The starting design is a 69-residue minibinder that lies with two helices against its target, the ECF RNA polymerase sigma factor SigE from Bacteroidota.

Target sequence: MQVKKITYGGDVHSGIRSEGWFRKVFDESYDHLRNYLYYLSGDIYWVDDTIQEVFMTLWTKRFSVREETLLPWLYTIGRNLFLKQKRHEAVRLKFEKRFPAEEPWGEDPGLAEQEEFDARLLSAISSMPEKCRTVFLMSRMDEMSNGEIASRLGVSVKAVEKHITKALRILRQKLEDLK

Starting binder: MSEELRRLIEEYERLFREYREERRELLDQALNSPDPEESRAAFDELFELGIEFRASRREIVRRIREARR

Predicted complex (target, then binder):
Amino acid sequence: MQVKKITYGGDVHSGIRSEGWFRKVFDESYDHLRNYLYYLSGDIYWVDDTIQEVFMTLWTKRFSVREETLLPWLYTIGRNLFLKQKRHEAVRLKFEKRFPAEEPWGEDPGLAEQEEFDARLLSAISSMPEKCRTVFLMSRMDEMSNGEIASRLGVSVKAVEKHITKALRILRQKLEDLK
Amino acid sequence: MSEELRRLIEEYERLFREYREERRELLDQALNSPDPEESRAAFDELFELGIEFRASRREIVRRIREARR
Repeated sequence: MQVKKITYGGDVHSGIRSEGWFRKVFDESYDHLRNYLYYLSGDIYWVDDTIQEVFMTLWTKRFSVREETLLPWLYTIGRNLFLKQKRHEAVRLKFEKRFPAEEPWGEDPGLAEQEEFDARLLSAISSMPEKCRTVFLMSRMDEMSNGEIASRLGVSVKAVEKHITKALRILRQKLEDLK
Repeated sequence: MSEELRRLIEEYERLFREYREERRELLDQALNSPDPEESRAAFDELFELGIEFRASRREIVRRIREARR
């Protein structure tokens, strides 16, 4: 799928968020959001369902979402849905422990290590100041250049560079001992 | 233990070792490379590696469970 420039439709009224606008946002953000959600969950069926819910939320709230930070906002919705799913999973596991399964398969060290890495990475990103996190996600998840980010956020390229540097410092501090 | 089960367990152990090594290298490059493009590319590869490992692990674990039944 080729990335297209976002253009206003032929509508002269500012703030109109039409089906055409929605389709362009969907086309530009779908792959980024899908990769992010799959990284979080590892479950393609959950990802497919969750993408639908994220974009339904976008449509419902389309007049209140800032275009400049749209993709990080979509990530936030998806992350919240993932955390909600983890709470439901924890409740189900408590129920299953009361009624144990047949034969348990032994502990899976690869799953435990992957879950620890993922949790540490998400925690580190969540601990970033909001502007820093927004810039980092636009740079690394949206693959935006520093110039594009600066233009979208109305800040200097130098300010974008400082936010990226701070984001990387936070990640180094939080993740240094992962090997 | 069956030959198939032993081979699957060995395959999983190799996948896990390779994942851990590659993840460590990519994380270092992503965080510490002085070249911003190299850092960006390393983050992309790190995310893709996680996706690929999850899929491969899920499949091997499924086969291990089937071979134990």

All structures here are computed, and each effect reflects a structure prediction model's assessment of the interface rather than a measurement.

On the binder's first helix, R20 and R23 form salt bridges with target E113, while L31 rests against target L171 and R172. The second helix sets F43 among target F136, R140, L168 and L171, pairs R54 with target D118, and ends alongside target W105. Mutations always refer to the binder.

Step 1. What does L31R+V61L, one mutation in each helix, do to the starting design?

Prediction: It is expected to bind worse and is set aside. Originally L31 touches target L171 and R172, and V61 touches target W105. The variant cannot be placed reliably, so its contacts are unknown. A positive charge beside target R172 is one possible liability.

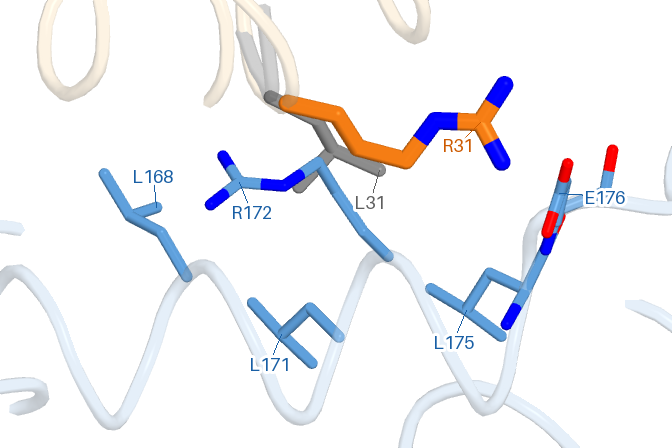
L31R, with the variant overlaid on the earlier pose near target L171, R172 and L175, showing the old side chain in gray, the new in orange and target residues in blue. In every panel, a dashed line is a polar contact in that particular model; some don't hold up in repeat predictions, and the text doesn't count them.

Step 2. How does the starting design respond to N32D+D44S?

Prediction: Predicted binding is much stronger, and this becomes the best design so far. On the second helix, D44 sits near the like charge of target E143, so neutral serine plausibly relieves repulsion. Binder position 32 only grazes target R172 before and after, while binder R40 gains a hydrogen bond to the backbone of target S139. Neither mutation is tested alone.

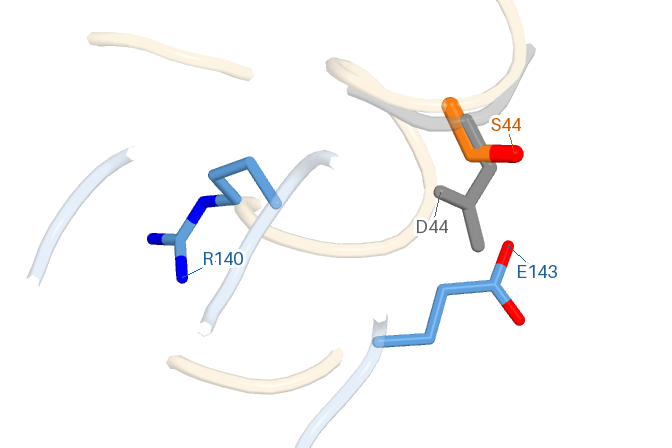
D44S beside target R140 and E143.

Step 3. What follows from adding F43Y+F53W+I64V along the second helix?

Prediction: The calculation disfavors the set, which is dropped. Y43 keeps target F136 but trades target R140, L168 and L171 for L121 and M141. W53 touches target G110 as well as Q114, and the shorter V64 nearly loses target W105. A hydroxyl in a largely nonpolar pocket and reduced packing on the tryptophan could both contribute.

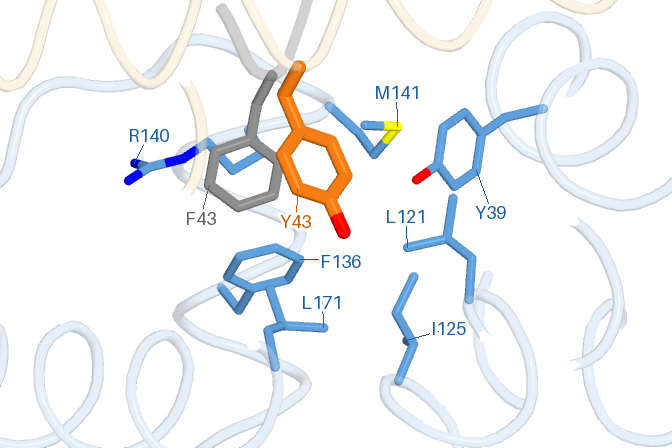
F43Y among target L121, F136, R140, M141 and L171.

Step 4. How does D28S+Q29I, on the first helix, fare?

Prediction: The pair is predicted to be advantageous and is kept. Binder position 28 only brushes target K179 with either side chain, and position 29 has no lasting partner before or after. The contacts do not explain the gain.

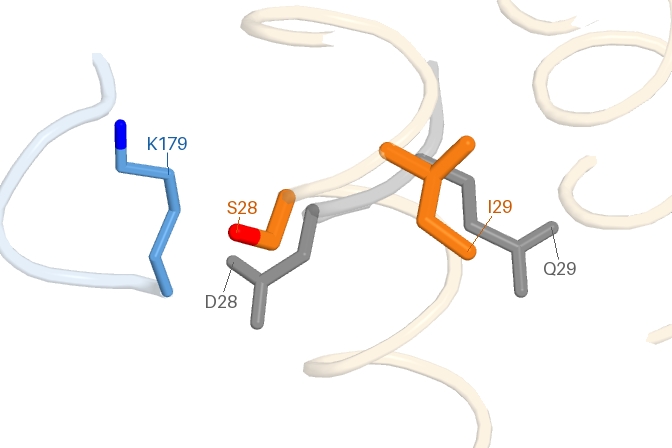
D28S+Q29I near target K179.

Step 5. What is the effect of F53Y+A55R on the second helix?

Prediction: The variant is predicted to bind better, and both mutations carry forward. Y53 lies against target G110 and Q114, as F53 does. Whereas A55 has no stable contact, R55 reaches a salt bridge with target D31 and a hydrogen bond to the backbone of target E28. A long, positive side chain suits this acidic patch, though its share of the gain is not isolated.

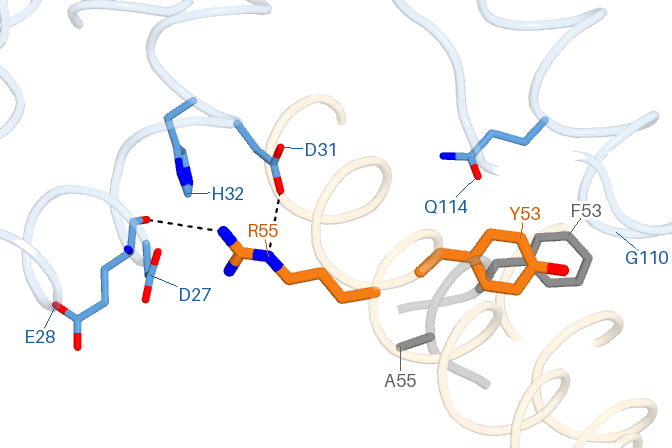
F53Y+A55R with target E28, D31, G110 and Q114.

Step 6. What happens with E25R+A30G+A41R, spread over both helices?

Prediction: The calculation favors it, making it the best design so far. Binder positions 25 and 41 have no persistent target contact in either form, and position 30 still just skims target L168. Elsewhere, binder L27 gains target L175 and binder F47 gains target I125, while some packing on target E113 is lost. The benefit may therefore be indirect.

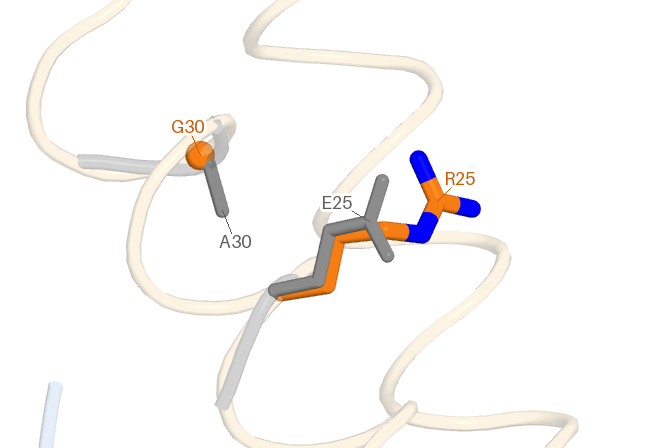
A30G and E25R, with no target residue near enough to draw.

Step 7. How does F43Y+R55H compare with the best design so far?

Prediction: Predicted binding is weaker, so the pair is discarded. Y43 keeps the same neighbors as phenylalanine. H55 hydrogen-bonds to target Y38, giving up arginine's links to target E28 and D31, and the binder shifts, separating its E48 from target H32. The lost salt bridge is a plausible cost, but tyrosine may share the blame.

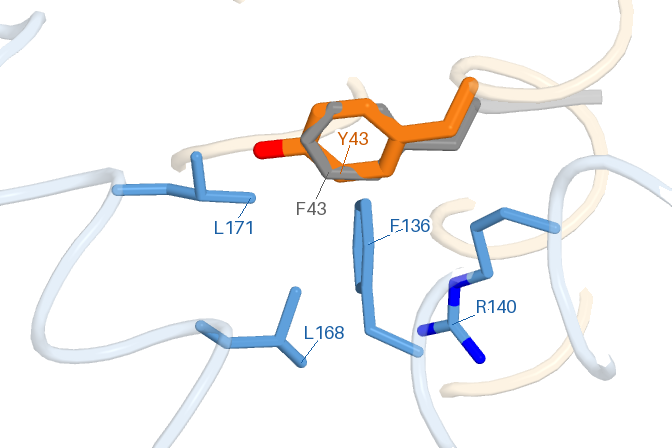
F43Y among target F136, R140, L168 and L171.

Step 8. What comes of replacing charged interface residues with rings in R24F+R40W+E48H?

Prediction: The set is predicted to be severely damaging and is not retained. F24 loses target K179, and H48 exchanges a hydrogen bond with target H32 for packing on target Y39. W40 spreads across a patch including target F136, I164 and L168, but forfeits arginine's hydrogen bonds to the backbone of target E143 and M144. The binder moves, and the new packing apparently fails to repay the lost polar anchors.

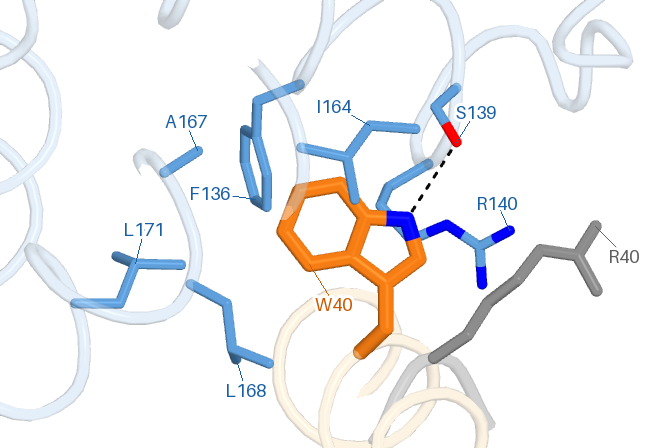
R40W against target F136, S139, R140, I164 and L168.

Step 9. What does swapping isomers in L27I+I51L do?

Prediction: Computed binding is about the same, and the best design so far stands. On the first helix, residue 27 leaves target L175, L178 and K179 for target F117. On the second, residue 51 keeps target D31, H32 and N35 and adds target F99. New packing may offset the salt bridges lost by binder R54 and R58.

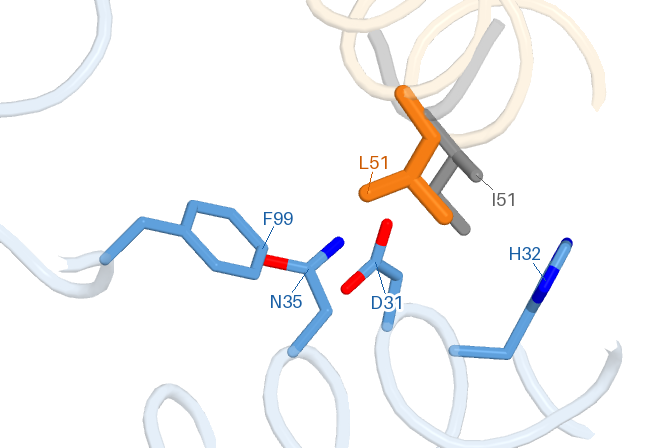
I51L beside target D31, H32, N35 and F99.

Step 10. And if I51L has a different partner, as in L31E+I51L?

Prediction: This variant is predicted to bind far worse and is dropped. E31 gains a salt bridge with target K179 but loses leucine's packing on target L171. L51 moves from target D31, H32 and N35 to target Y38 and Y39. Since I51L is tolerated in step 9, suspicion falls on putting a charge at a hydrophobic contact, although L51 also sits differently here.

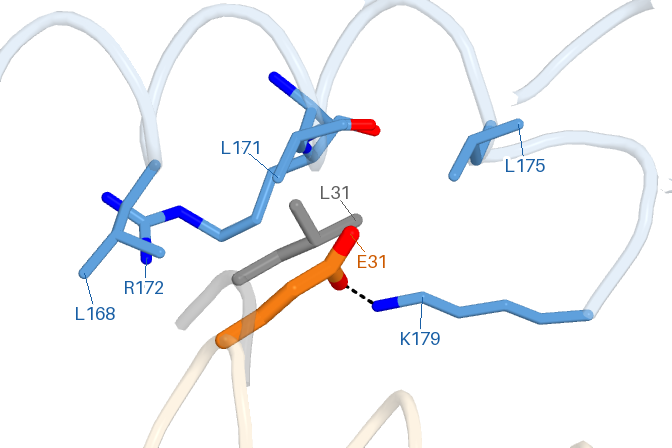
L31E near target L171, R172, L175 and K179.

Step 11. How do the smaller side chains of Y12Q+F43L+I51S perform?

Prediction: They are disfavored by the calculation and left behind. On the first helix, Q12 loses tyrosine's packing on target W105 and hydrogen bond to target D108. L43 holds target F136 and R140 but no longer reaches target L168 or L171, and S51 lets go of target D31, H32 and N35. Thinner packing probably matters, though the sites cannot be weighed separately.

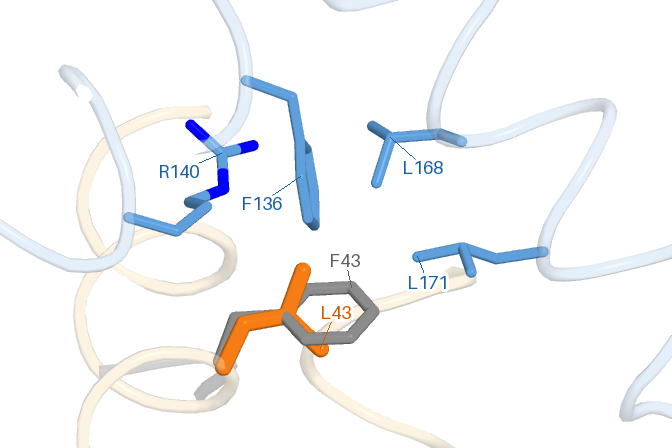
F43L with target F136, R140, L168 and L171.

Step 12. What results from Y19F+R65D, which removes a hydroxyl and reverses a charge?

Prediction: The pair is predicted to be tolerated, with no clear gain, and is not adopted. On the first helix, F19 rests on target Q114 just as tyrosine does. Near the end of the second, D65 loses arginine's salt bridge to target E102. That bridge may be dispensable, or balanced by a new hydrogen bond from binder R23 to target Q114.

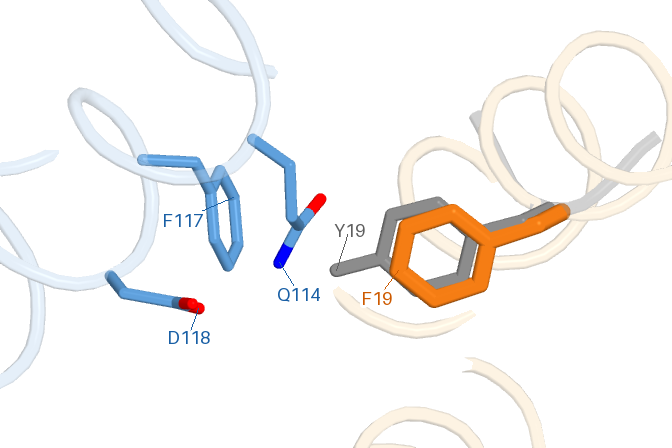
Y19F near target Q114, F117 and D118.

Step 13. How does the interface respond to R20L+R54K?

Prediction: Modelled binding is weaker, so both arginines stay. L20 touches target E113 but cannot form arginine's salt bridge. K54 preserves the bridge to target D118 and adds contacts with target Q114 and the backbone of target Y39. The binder shifts, and its S44 loses a hydrogen bond to the backbone of target R140. Either the missing charge pair or the movement could be responsible.

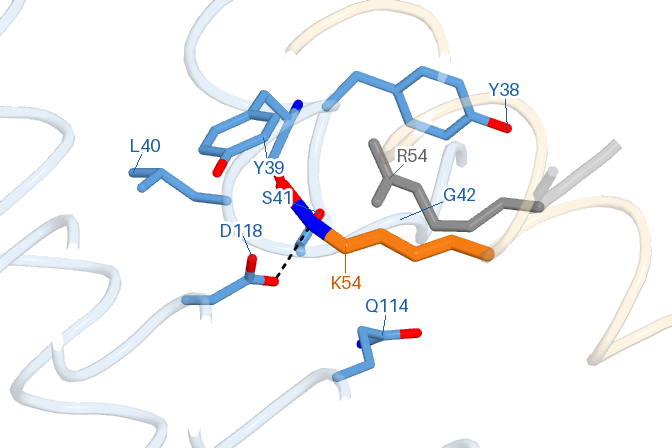
R54K among target Y39, G42, Q114 and D118.

Step 14. What does Y19F+V61Q bring?

Prediction: The calculation finds little difference, and the best design so far is unchanged. F19 again keeps target Q114, while binder position 61 swaps a glancing contact with target P104 for one with target D108. Together with step 12, this suggests that the hydroxyl of binder Y19 adds little.

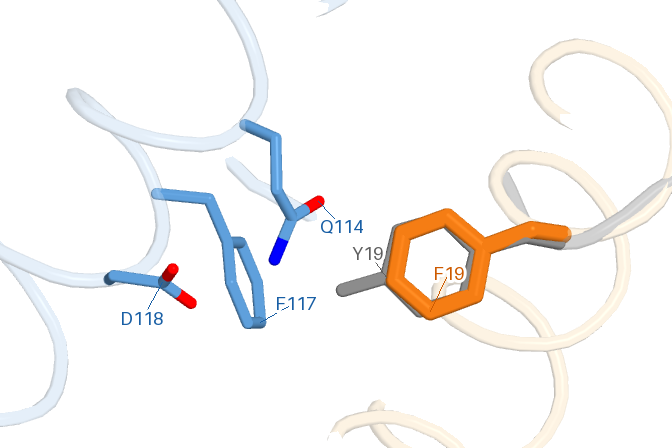
Y19F beside target Q114, F117 and D118.

Step 15. Where does D32N+F43W leave the design?

Prediction: Predicted binding is roughly level, and neither mutation is taken up. N32 gives up the salt bridge that aspartate now makes with target K179. W43 retains all of phenylalanine's partners and also reaches target L121. The pocket seems able to hold a larger ring, though a gain at one site could mask a loss at the other.

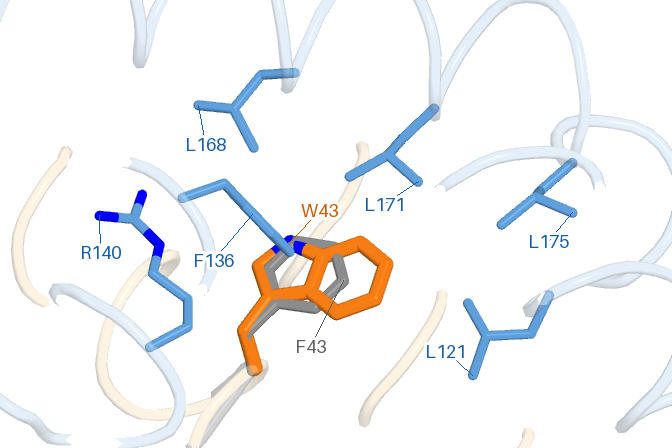
F43W among target L121, F136, R140, L168 and L171.

Step 16. What is the outcome of Y53F+R68L on the second helix?

Prediction: The variant is predicted to bind worse and is set aside. F53 keeps target Q114 and adds target G110. L68 touches target P104 but cannot hydrogen-bond to its backbone as arginine does. Farther away, binder F47 loses target I125 and F136. These losses may explain the decline, without showing which mutation causes it.

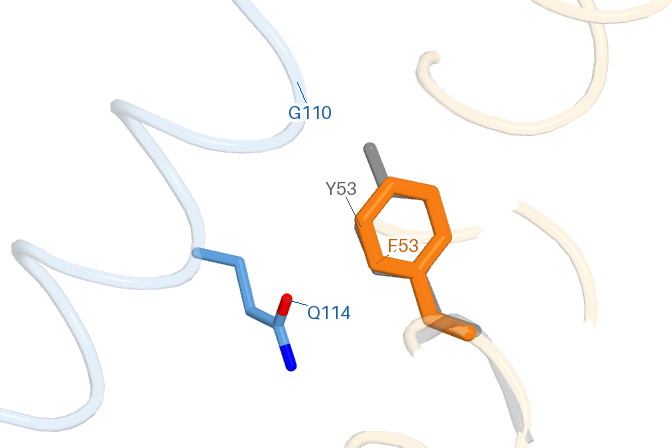
Y53F near target G110 and Q114, with the old binder overlaid on the new pose.

The best design overall comes from step 6 and carries E25R+D28S+Q29I+A30G+N32D+A41R+D44S+F53Y+A55R. It is predicted to bind far better than the start, and its interface is modelled with confidence.

Final binder: MSEELRRLIEEYERLFREYREERRRLLSIGLDSPDPEESRRAFSELFELGIEYRRSRREIVRRIREARR

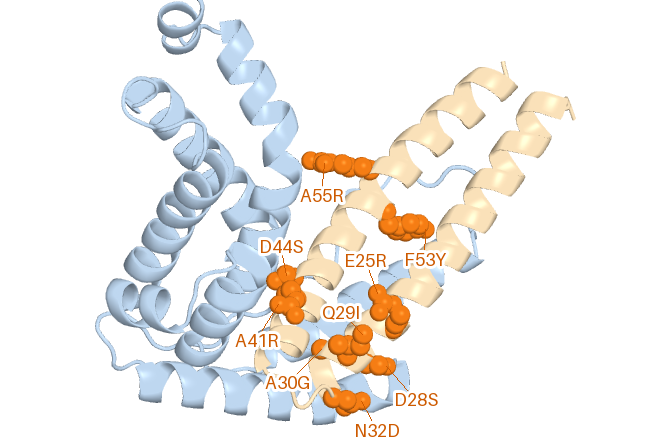
The final complex, with the target pale blue, the binder pale orange and side chains that differ from the start as orange spheres.

Against SigE, the predictions favor hydrophobic packing bordered by well-matched polar groups, although grouped mutations make each positional preference an inference. Binder F43 and F47 supply aromatic rings to the patch around target F136, with tryptophan tolerated at 43. Binder positions 27, 31 and 51 suit aliphatic side chains, Y12 and I64 cover target W105, and position 19 accepts either tyrosine or phenylalanine.

Around this packing, the favored design points arginines at acidic residues: R20 and R23 at target E113, R54 at target D118, and R55 and R58 at target D31. Binder R40 and R68 hydrogen-bond to the target backbone, and a small, neutral residue suits position 44 beside target E143. The calculations argue against an acid at binder position 44, a charge at 31, tyrosine or leucine at 43, shrinking 12 or 51, and trading the arginines at 20, 40, 55 or 68 for side chains that lose their polar contacts.